At the centre of the binding site on this transporter from Pseudomonadota lay a strand glutamate, contacted by two loops of the starting nanobody and surrounded by other acidic residues. Structures and outcomes were all computed rather than measured, with each change in binding reflecting how a structure prediction model rated that variant's interface.

Target sequence: MFRFTAQQAGLLAALSFAASAAFAAGDEAIATDRPDFVESSNVVGRSRIQVETSALLERDGSGSGGARSRVLSMPTLLRIGAGDAFELRVETDGRGIAHARDASGQRSTQAAWNDTAVGLKWHAADGGGVAPSVGVLLHADLASGSQAVRGQGVRPSLRVVGEWEFDGGYSLGVMPGVGVERNEDGRRYRYGILGLVVGKELGENLRGFAELALPKIARVRDGGTEATLDVGVAWLLSDSVQLDTMLARGLNRRTPDLAWTIGLSFKY

Starting nanobody: QLQLVESGGGLVQAGGSMRLSCAASRNISSYLVGWHRQAPGKQRELVAKILTDNIDYADSVKGRFTISRDNTKNTVYLQMNSLKVEDTAVYYCAAMNWRTGITKWGQGTQVTVSS

Here is the predicted structure of the unmutated complex.
């Protein structure tokens, strides 16, 4: 059973319009925020639109009593330049399909549409010498998805990213942040965010990275800390198209054992 | 900390030729490198760019200008032939790191084409 929400219809329409504009694509190379957790410090630029879309498979086989799950989703990020220093953002994990087997061996399949988030990115500093290039991201997750998976109310988050370039084609990204969520009882709680990424150019059109990602740092009563170790590569197919992939390994029981993503991104 | 230094500008008569150089402080073979120009009272515009095997030119210079690079010298060149008075501008070199989106600019070199 397959359905399009108004959000997915709006995203498809935006992609169609952006595809028409891509033929007149501008002067800069695509620089994505995906696939790594640490965002880039720069915005897409004045009058530019960028779409970063992907398929994500998450697996968790460490459940109690042999419980297992696999979740397939379609993470998609739309980035719209608002002048030289700002960028509007819309993102969703799109359609999700979960297959699970509980401890008794019962199998289930659930399909749902994930929430949408809206956001703003600010390029706050260009960097130089020992100072990083700095970006600031403010996002709000909306209760817009299917009832089975939608969050409660608006859930804001703030992230600040610093990026450095070094000789030998290395880069470092550091992204602390904070957000507000609700637990199962509806009670609001704060959580931390941290990402650390080391990047390496591997060729003229190829880069790799390794990353430690903590999308949630929280007390146990609020679901605990989530952490992954990620590795990935990205290929420039042209100055406006990128193909990428990332493998993430969960570092604790609260985090899916393994996640794999393949993505394709376009700048118009 | 990537640094870019342009050179090669100056005065030239219409119909003449000139080569600009952009020397980088380190290897830039994986950067998008572009030449931009800004005439008095006008917005900065892209003239030519090179990334990997992809080269592109503004329509106003196509067939007259050639961008090239020498990775052993960390240098990108702009060969300008059949120069017109309209080509008079300050020419800037820019290099964008596509991994981060960080762009570095040179200080610019003046090109003046006299009739």
């Amino acid at each position: 059973m397959f359905r399009f929400t108004a959000q997915q219809a709006g995203l498809l329409a935006a992609l169609s319009f952006a595809a028409s504009a891509a033929f007149a694509a501008g002067d800069e190379a695509i620089a994505t925020d995906r696939p790594d957790f640490v965002e880039s410090s720069n915005v897409v630029g004045r009058s530019r639109i960028q779409v970063e879309t992907s398929a994500l498979l998450e697996r968790d086989g460490s459940g109690s009593g042999g419980a297992r799950s696999r979740v397939l989703s379609m993470p998609t990020l739309l980035r719209i330049g608002a002048g030289d220093a700002f960028e509007l953002r819309v993102e969703t994990d799109g359609r999700g399909i979960a297959h699970a087997r509980d401890a008794s061996g019962q199998r289930s399949t659930q399909a749902a549409w994930n929430d949408t988030a809206v956001g703003l990115k600010w390029h706050a500093a260009d960097g130089g010498g020992v100072a990083p290039s700095v970006g600031v991201l403010l996002h709000a997750d909306l209760a817009s998805g299917s009832q089975a998976v939608r969050g409660q109310g608006v859930r804001p988050s703030l992230r600040v990213v610093g990026e450095w370039e070094f000789d030998g084609g290395y880069s470092l990204g550091v992204m602390p942040g904070v957000g507000v969520e609700r637990n199962e009882d509806g009670r609001r709680y704060r959580y931390g965010i941290l990402g650390l990424v080391v990047g390496k150019e591997l060729g003229e059109n190829l880069r790799g990275f390794a990353e430690l990602a903590l999308p949630k740092i929280a007390r146990v009563r609020d679901g605990g800390t989530e952490a992954t170790l990620d590795v990935g590569v990205a290929w420039l197919l042209s100055d406006s198209v990128q193909l990428d992939t990332m493998l993430a390994r969960g570092l604790n029981r609260r985090t899916p054992d393994l996640a794999w993503t393949i993505g394709l991104s376009f700048k118009y | 900390q990537l640094q870019l230094v342009e050179s090669g500008g100056g005065l030239v008569q219409a119909g003449g030729s000139m080569r600009l150089s952009c020397a980088a402080s380190r290897n830039i073979s994986s950067y998008l490198v572009g030449w931009h120009r800004q005439a008095p009272g006008k917005q900065r515009e892209l003239v030519a760019k090179i990334l990997t095997d992809n080269i592109d030119y503004a329509d106003s210079v196509k067939g007259r200008f050639t961008i090239s690079r020498d990775n052993t010298k960390n240098t990108v060149y702009l060969q300008m032939n059949s120069l017109k008075v309209e080509d008079t501008a300050v020419y800037y070199c820019a290099a964008m790191n596509w991994r981060t989106g960080i762009t570095k600019w040179g200080q610019g070199t003046q090109v003046t084409v006299s009739s």

That glutamate, target E165, met the binder's CDR1 and CDR3 loops, while CDR2 lay against target D27, E204, L236 and D239. Each mutant was made from, and compared with, the best design so far, called the reference. All mutations were in the binder, and numbering is sequential along each chain, not by an antibody scheme.

## Mutant 1: L32M

L32M in CDR1 left predicted binding essentially unchanged. Methionine rested against target E28 and A29 just as leucine had, suggesting that either nonpolar side chain could cover this loop. The starting design remained the reference.

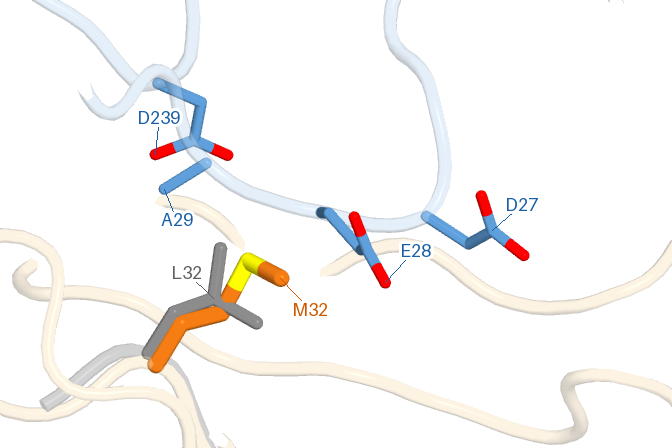
L32M beside target E28 and A29, with the old side chain gray, the new one orange and target residues blue. Dashes in these pictures mark polar contacts in a single prediction; some don't hold up in repeat predictions, and the text doesn't count them.

## Mutant 2: L51H

L51H in CDR2 improved predicted binding and was carried forward. Leucine had lain against target L236 and D239. Histidine kept the L236 contact and hydrogen-bonded to D239, so its polar ring probably suited this partly charged patch better. The backbone of binder G101 also gained a hydrogen bond to target N42.

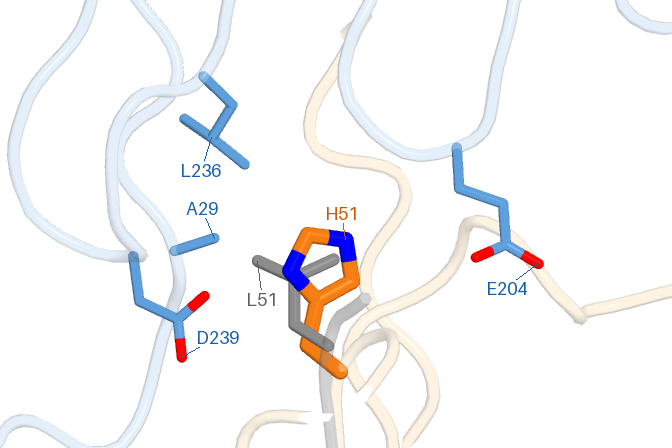
L51H with target L236 and D239.

## Mutant 3: K49N

The predicted effect of K49N in CDR2 was negative, so lysine stayed. It had formed a salt bridge with target D239 and a hydrogen bond to the target G26 backbone. Asparagine, shorter and neutral, bonded to the target D27 backbone instead, and binder R69 lost its salt bridge to target E204.

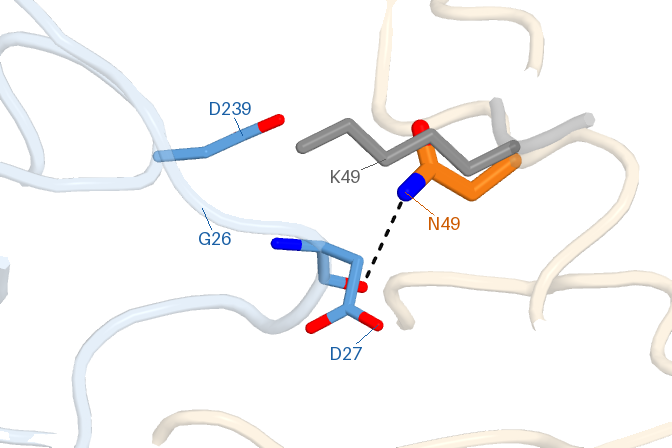
K49N near target G26, D27 and D239.

## Mutant 4: L32K

L32K in CDR1 sharply reduced predicted binding and was dropped. Leucine had touched target E28, A29 and D239 in the reference, whereas the mutant could not be placed reliably on the target. Despite its acidic neighbours, this position may have needed nonpolar contact more than a positive charge.

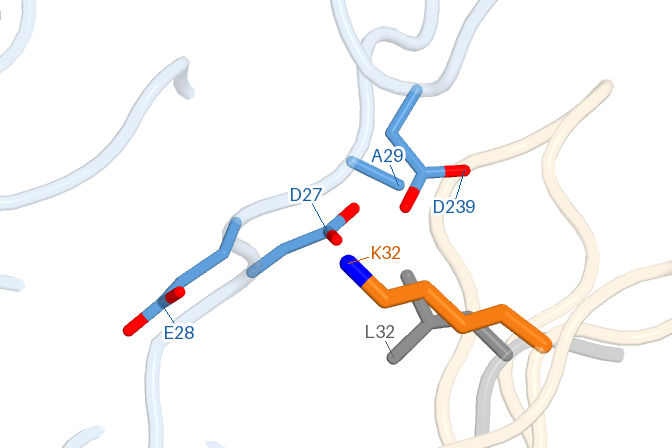
L32K alongside target E28, A29 and D239.

## Mutant 5: R26Y

R26Y in CDR1 was expected to help, and joined L51H in the reference. Arginine had formed salt bridges with target E165 and D167 and a hydrogen bond to the F166 backbone. Tyrosine instead lay against F166 and D167. Binder L32 and K49 also lost their contacts with target D239. An aromatic ring apparently served better here than charge pairing.

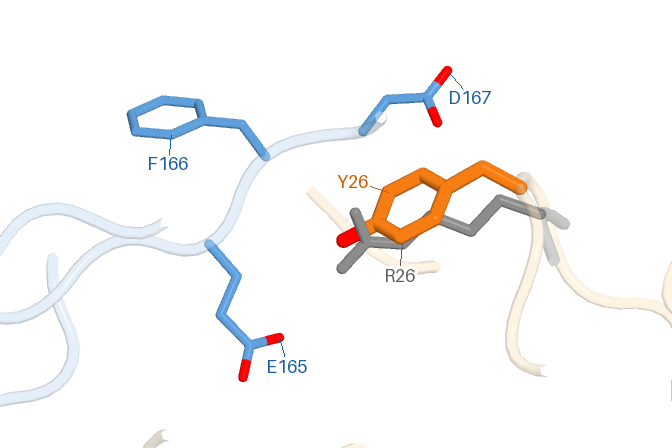
R26Y with target E165, F166 and D167.

## Mutant 6: S30H

S30H in CDR1 had a strongly negative predicted effect and was not kept. Serine had hydrogen-bonded to target E201 and touched E204. Histidine touched both without that bond, and binder R99 lost its salt bridge to E201. Although some contacts formed elsewhere, the larger ring probably disturbed the polar network around this glutamate.

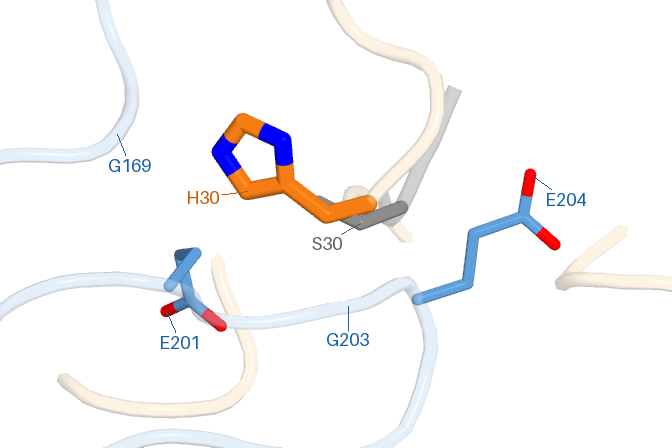
S30H beside target E201 and E204.

## Mutant 7: N97D

Predicted binding was greatly reduced by N97D in CDR3, and the reference stood. Asparagine had hydrogen-bonded to target E165. Aspartate, similar in shape but lacking the amide donor, put a negative charge beside that carboxylate, making repulsion a likely cause. The salt bridge from binder R99 to target E201 also disappeared.

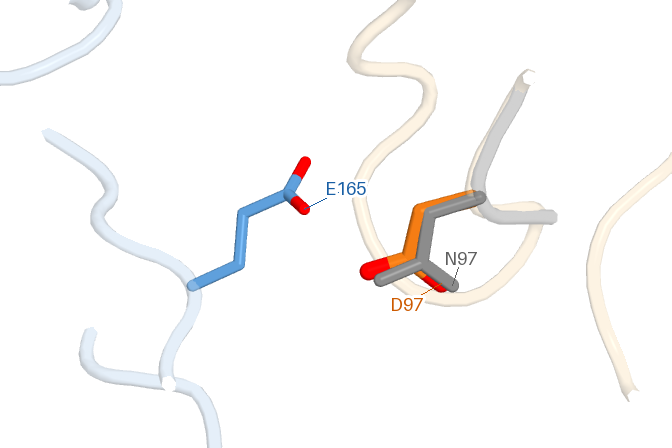
N97D next to target E165.

## Mutant 8: M96Y

With M96Y in CDR3, predicted binding was about the same, so methionine was retained. Tyrosine preserved the contacts with target E28 and A29 and added a hydrogen bond to the A29 backbone. Binder L32 lost its own contact with A29, which may have offset the gain.

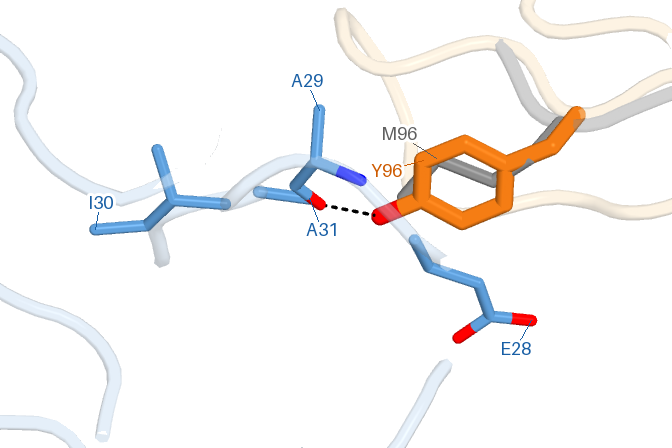
M96Y with target E28, A29, I30 and A31.

## Mutant 9: Y26A

Y26A in CDR1 was expected to hurt substantially and was set aside. Where tyrosine had covered target F166 and D167, alanine only grazed D167. Binder K104 also lost hydrogen bonds to the target backbone at D126 and G127. A methyl group seemed too small for this position.

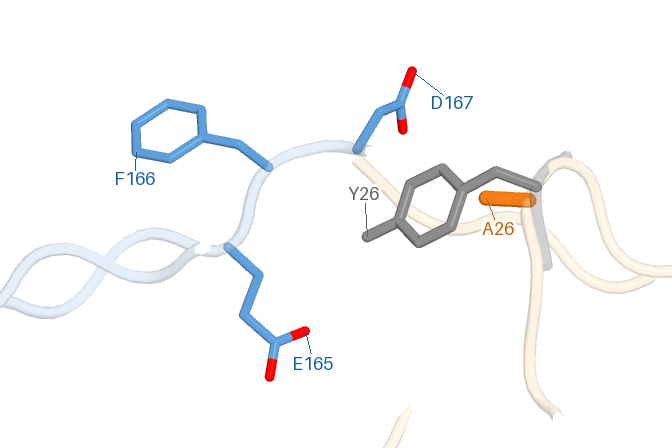
Y26A near target F166 and D167.

## Mutant 10: T52F

The predicted effect of T52F in CDR2 was positive, and the mutation joined L51H and R26Y in the reference. Threonine had contacted target E204 alone, while phenylalanine reached both E204 and N205. The broader side chain plausibly helped by covering more of this target loop.

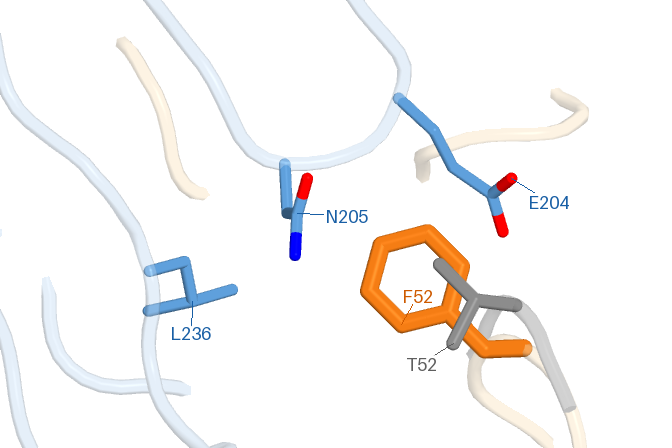
T52F alongside target E204, N205 and L236.

## Mutant 11: Y26F

Y26F in CDR1 was neutral for predicted binding, and tyrosine stayed. Unlike tyrosine, which lay against target F166 and D167, phenylalanine held no consistent target contact, so the local contacts did not explain the result. New interactions elsewhere, including a salt bridge from binder K104 to target E165, may have compensated.

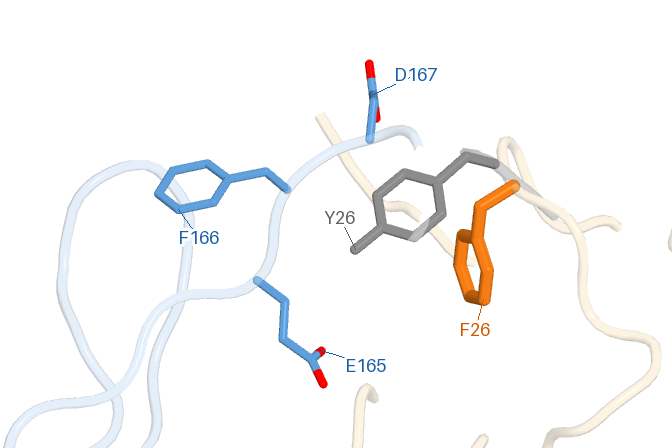
Y26F with target E165, F166 and D167.

## Mutant 12: W98D

W98D in CDR3 reduced predicted binding severely and was discarded. Tryptophan had spanned target N205, L206, R207 and L236. Aspartate still touched L236, and its backbone bonded to R207, but its charge sat close to target E201. Lost surface and repulsion probably both contributed.

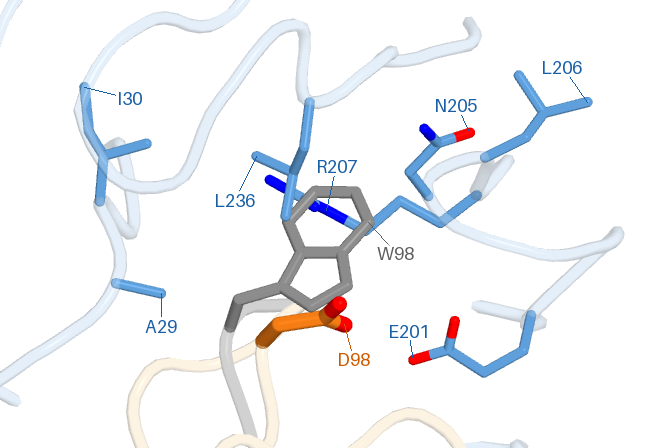
W98D among target E201, N205, L206, R207 and L236.

## Mutant 13: K49Y

For K49Y in CDR2, the predicted effect was strongly negative, leaving the reference as it was. Lysine had hydrogen-bonded to the target G26 backbone, and the mutant yielded no dependable binding geometry. A rigid ring may have fitted poorly in place of the flexible, charged chain, but no contacts were available to confirm this.

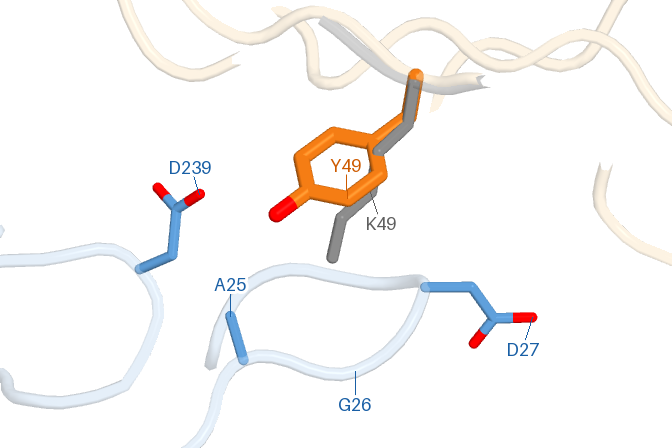
K49Y laid onto the earlier design's pose, with target G26, D27 and D239.

## Mutant 14: Y31E

Y31E in CDR1 was expected to hurt and was not adopted. Tyrosine had only brushed target E165 in the reference, but glutamate brought a like charge close to it, presumably causing repulsion. Among other shifts, binder Y26 lost contact with target F166.

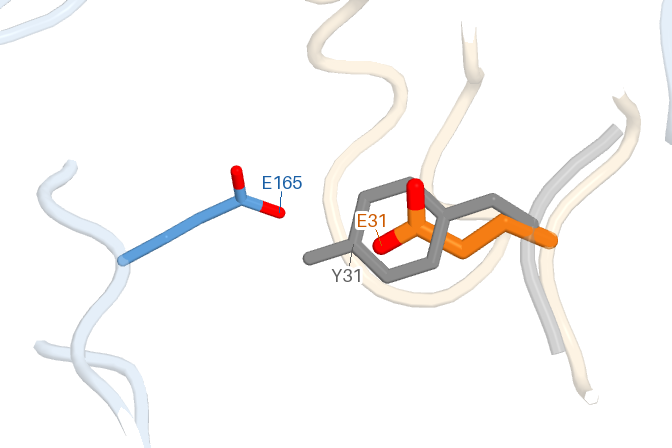
Y31E beside target E165.

## Mutant 15: T100I

Predicted binding fell with T100I in CDR3, so threonine was kept. Threonine had hydrogen-bonded to target E165. Isoleucine touched target E163 and E165 and bonded to N42 through its backbone, but had no hydroxyl to offer the carboxylate. The added contacts apparently did not make up for that loss.

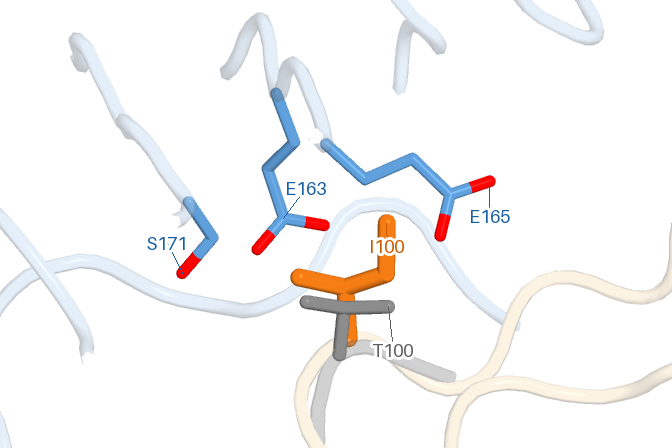
T100I near target E163, E165 and S171.

## Mutant 16: L32P

L32P in CDR1 had a negative predicted effect and was left out. Leucine had contacted target E28 and A29, whereas proline reached only A29. Binder T100 also lost its hydrogen bond to target E165. Although nonpolar, proline is compact and constrains the backbone, and either property could have mattered.

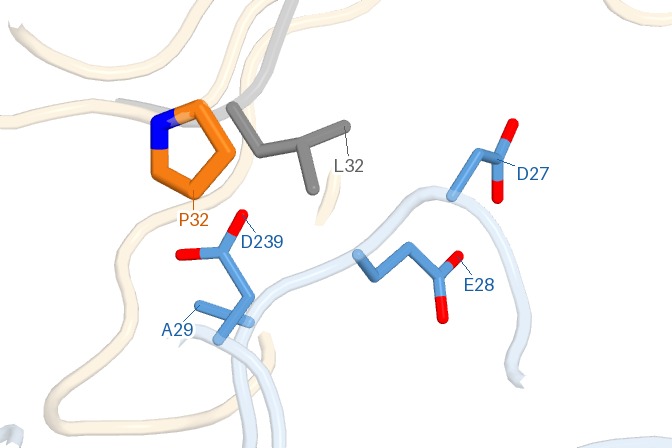
L32P with target D27, E28 and A29.

## Mutant 17: W98Y

W98Y in CDR3 reduced predicted binding, and tryptophan remained. Tyrosine kept the contacts with target N205 and L236 and hydrogen-bonded to the E204 and L206 backbones, but no longer lay against L206 and R207. Together with the larger loss for aspartate, this suggested a preference for a broad aromatic surface.

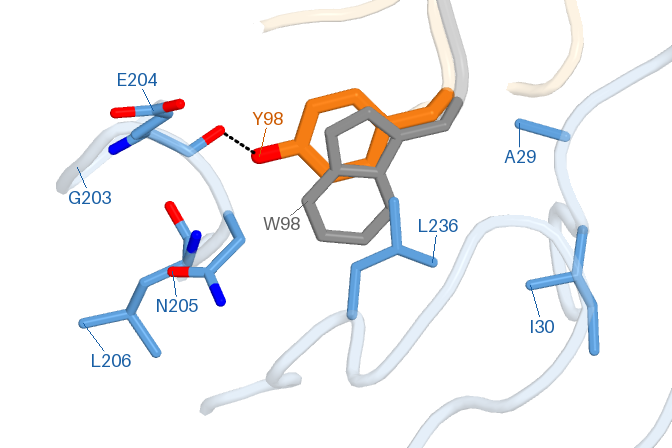
W98Y among target E204, N205, L206 and L236.

## The final design and the target's preferences

The best design in the series carried R26Y, L51H and T52F. Its predicted binding was greatly improved over the start, and its interface was modelled with confidence.

Final nanobody: QLQLVESGGGLVQAGGSMRLSCAASYNISSYLVGWHRQAPGKQRELVAKIHFDNIDYADSVKGRFTISRDNTKNTVYLQMNSLKVEDTAVYYCAAMNWRTGITKWGQGTQVTVSS

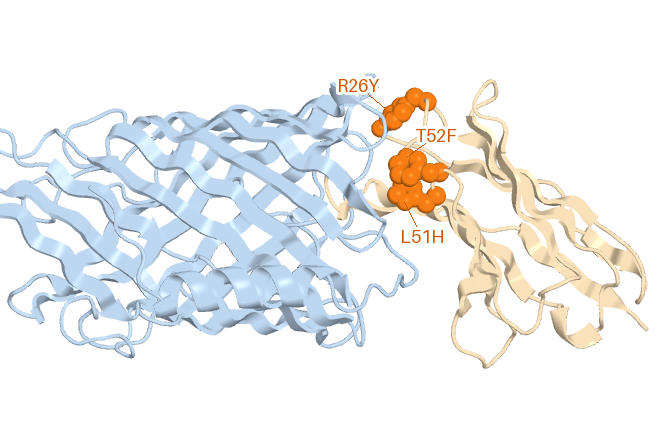
The final complex, with the target pale blue, the binder pale orange and the side chains that differ from the start as orange spheres.

The predictions favored a binder whose CDR3 met the target's acidic strands with polar partners: hydrogen-bond donors at N97 and T100 for target E165, and R99, never itself mutated, paired with target E201. Beside them, binder W98 supplied a broad ring over target N205, L206, R207 and L236.

Around this core, the predictions favored tyrosine or phenylalanine at binder position 26, a small polar serine at 30, leucine or methionine at 32, lysine at 49, histidine at 51 facing target D239, and phenylalanine at 52 covering target E204 and N205. Binder position 96 accepted methionine or tyrosine.

They disfavored acidic side chains at binder positions 31, 97 and 98, each close to a target glutamate. They also weighed against alanine at 26, the bulkier histidine at 30, lysine or proline at 32, asparagine or tyrosine at 49, a smaller ring at 98, and a nonpolar isoleucine in place of the threonine at 100.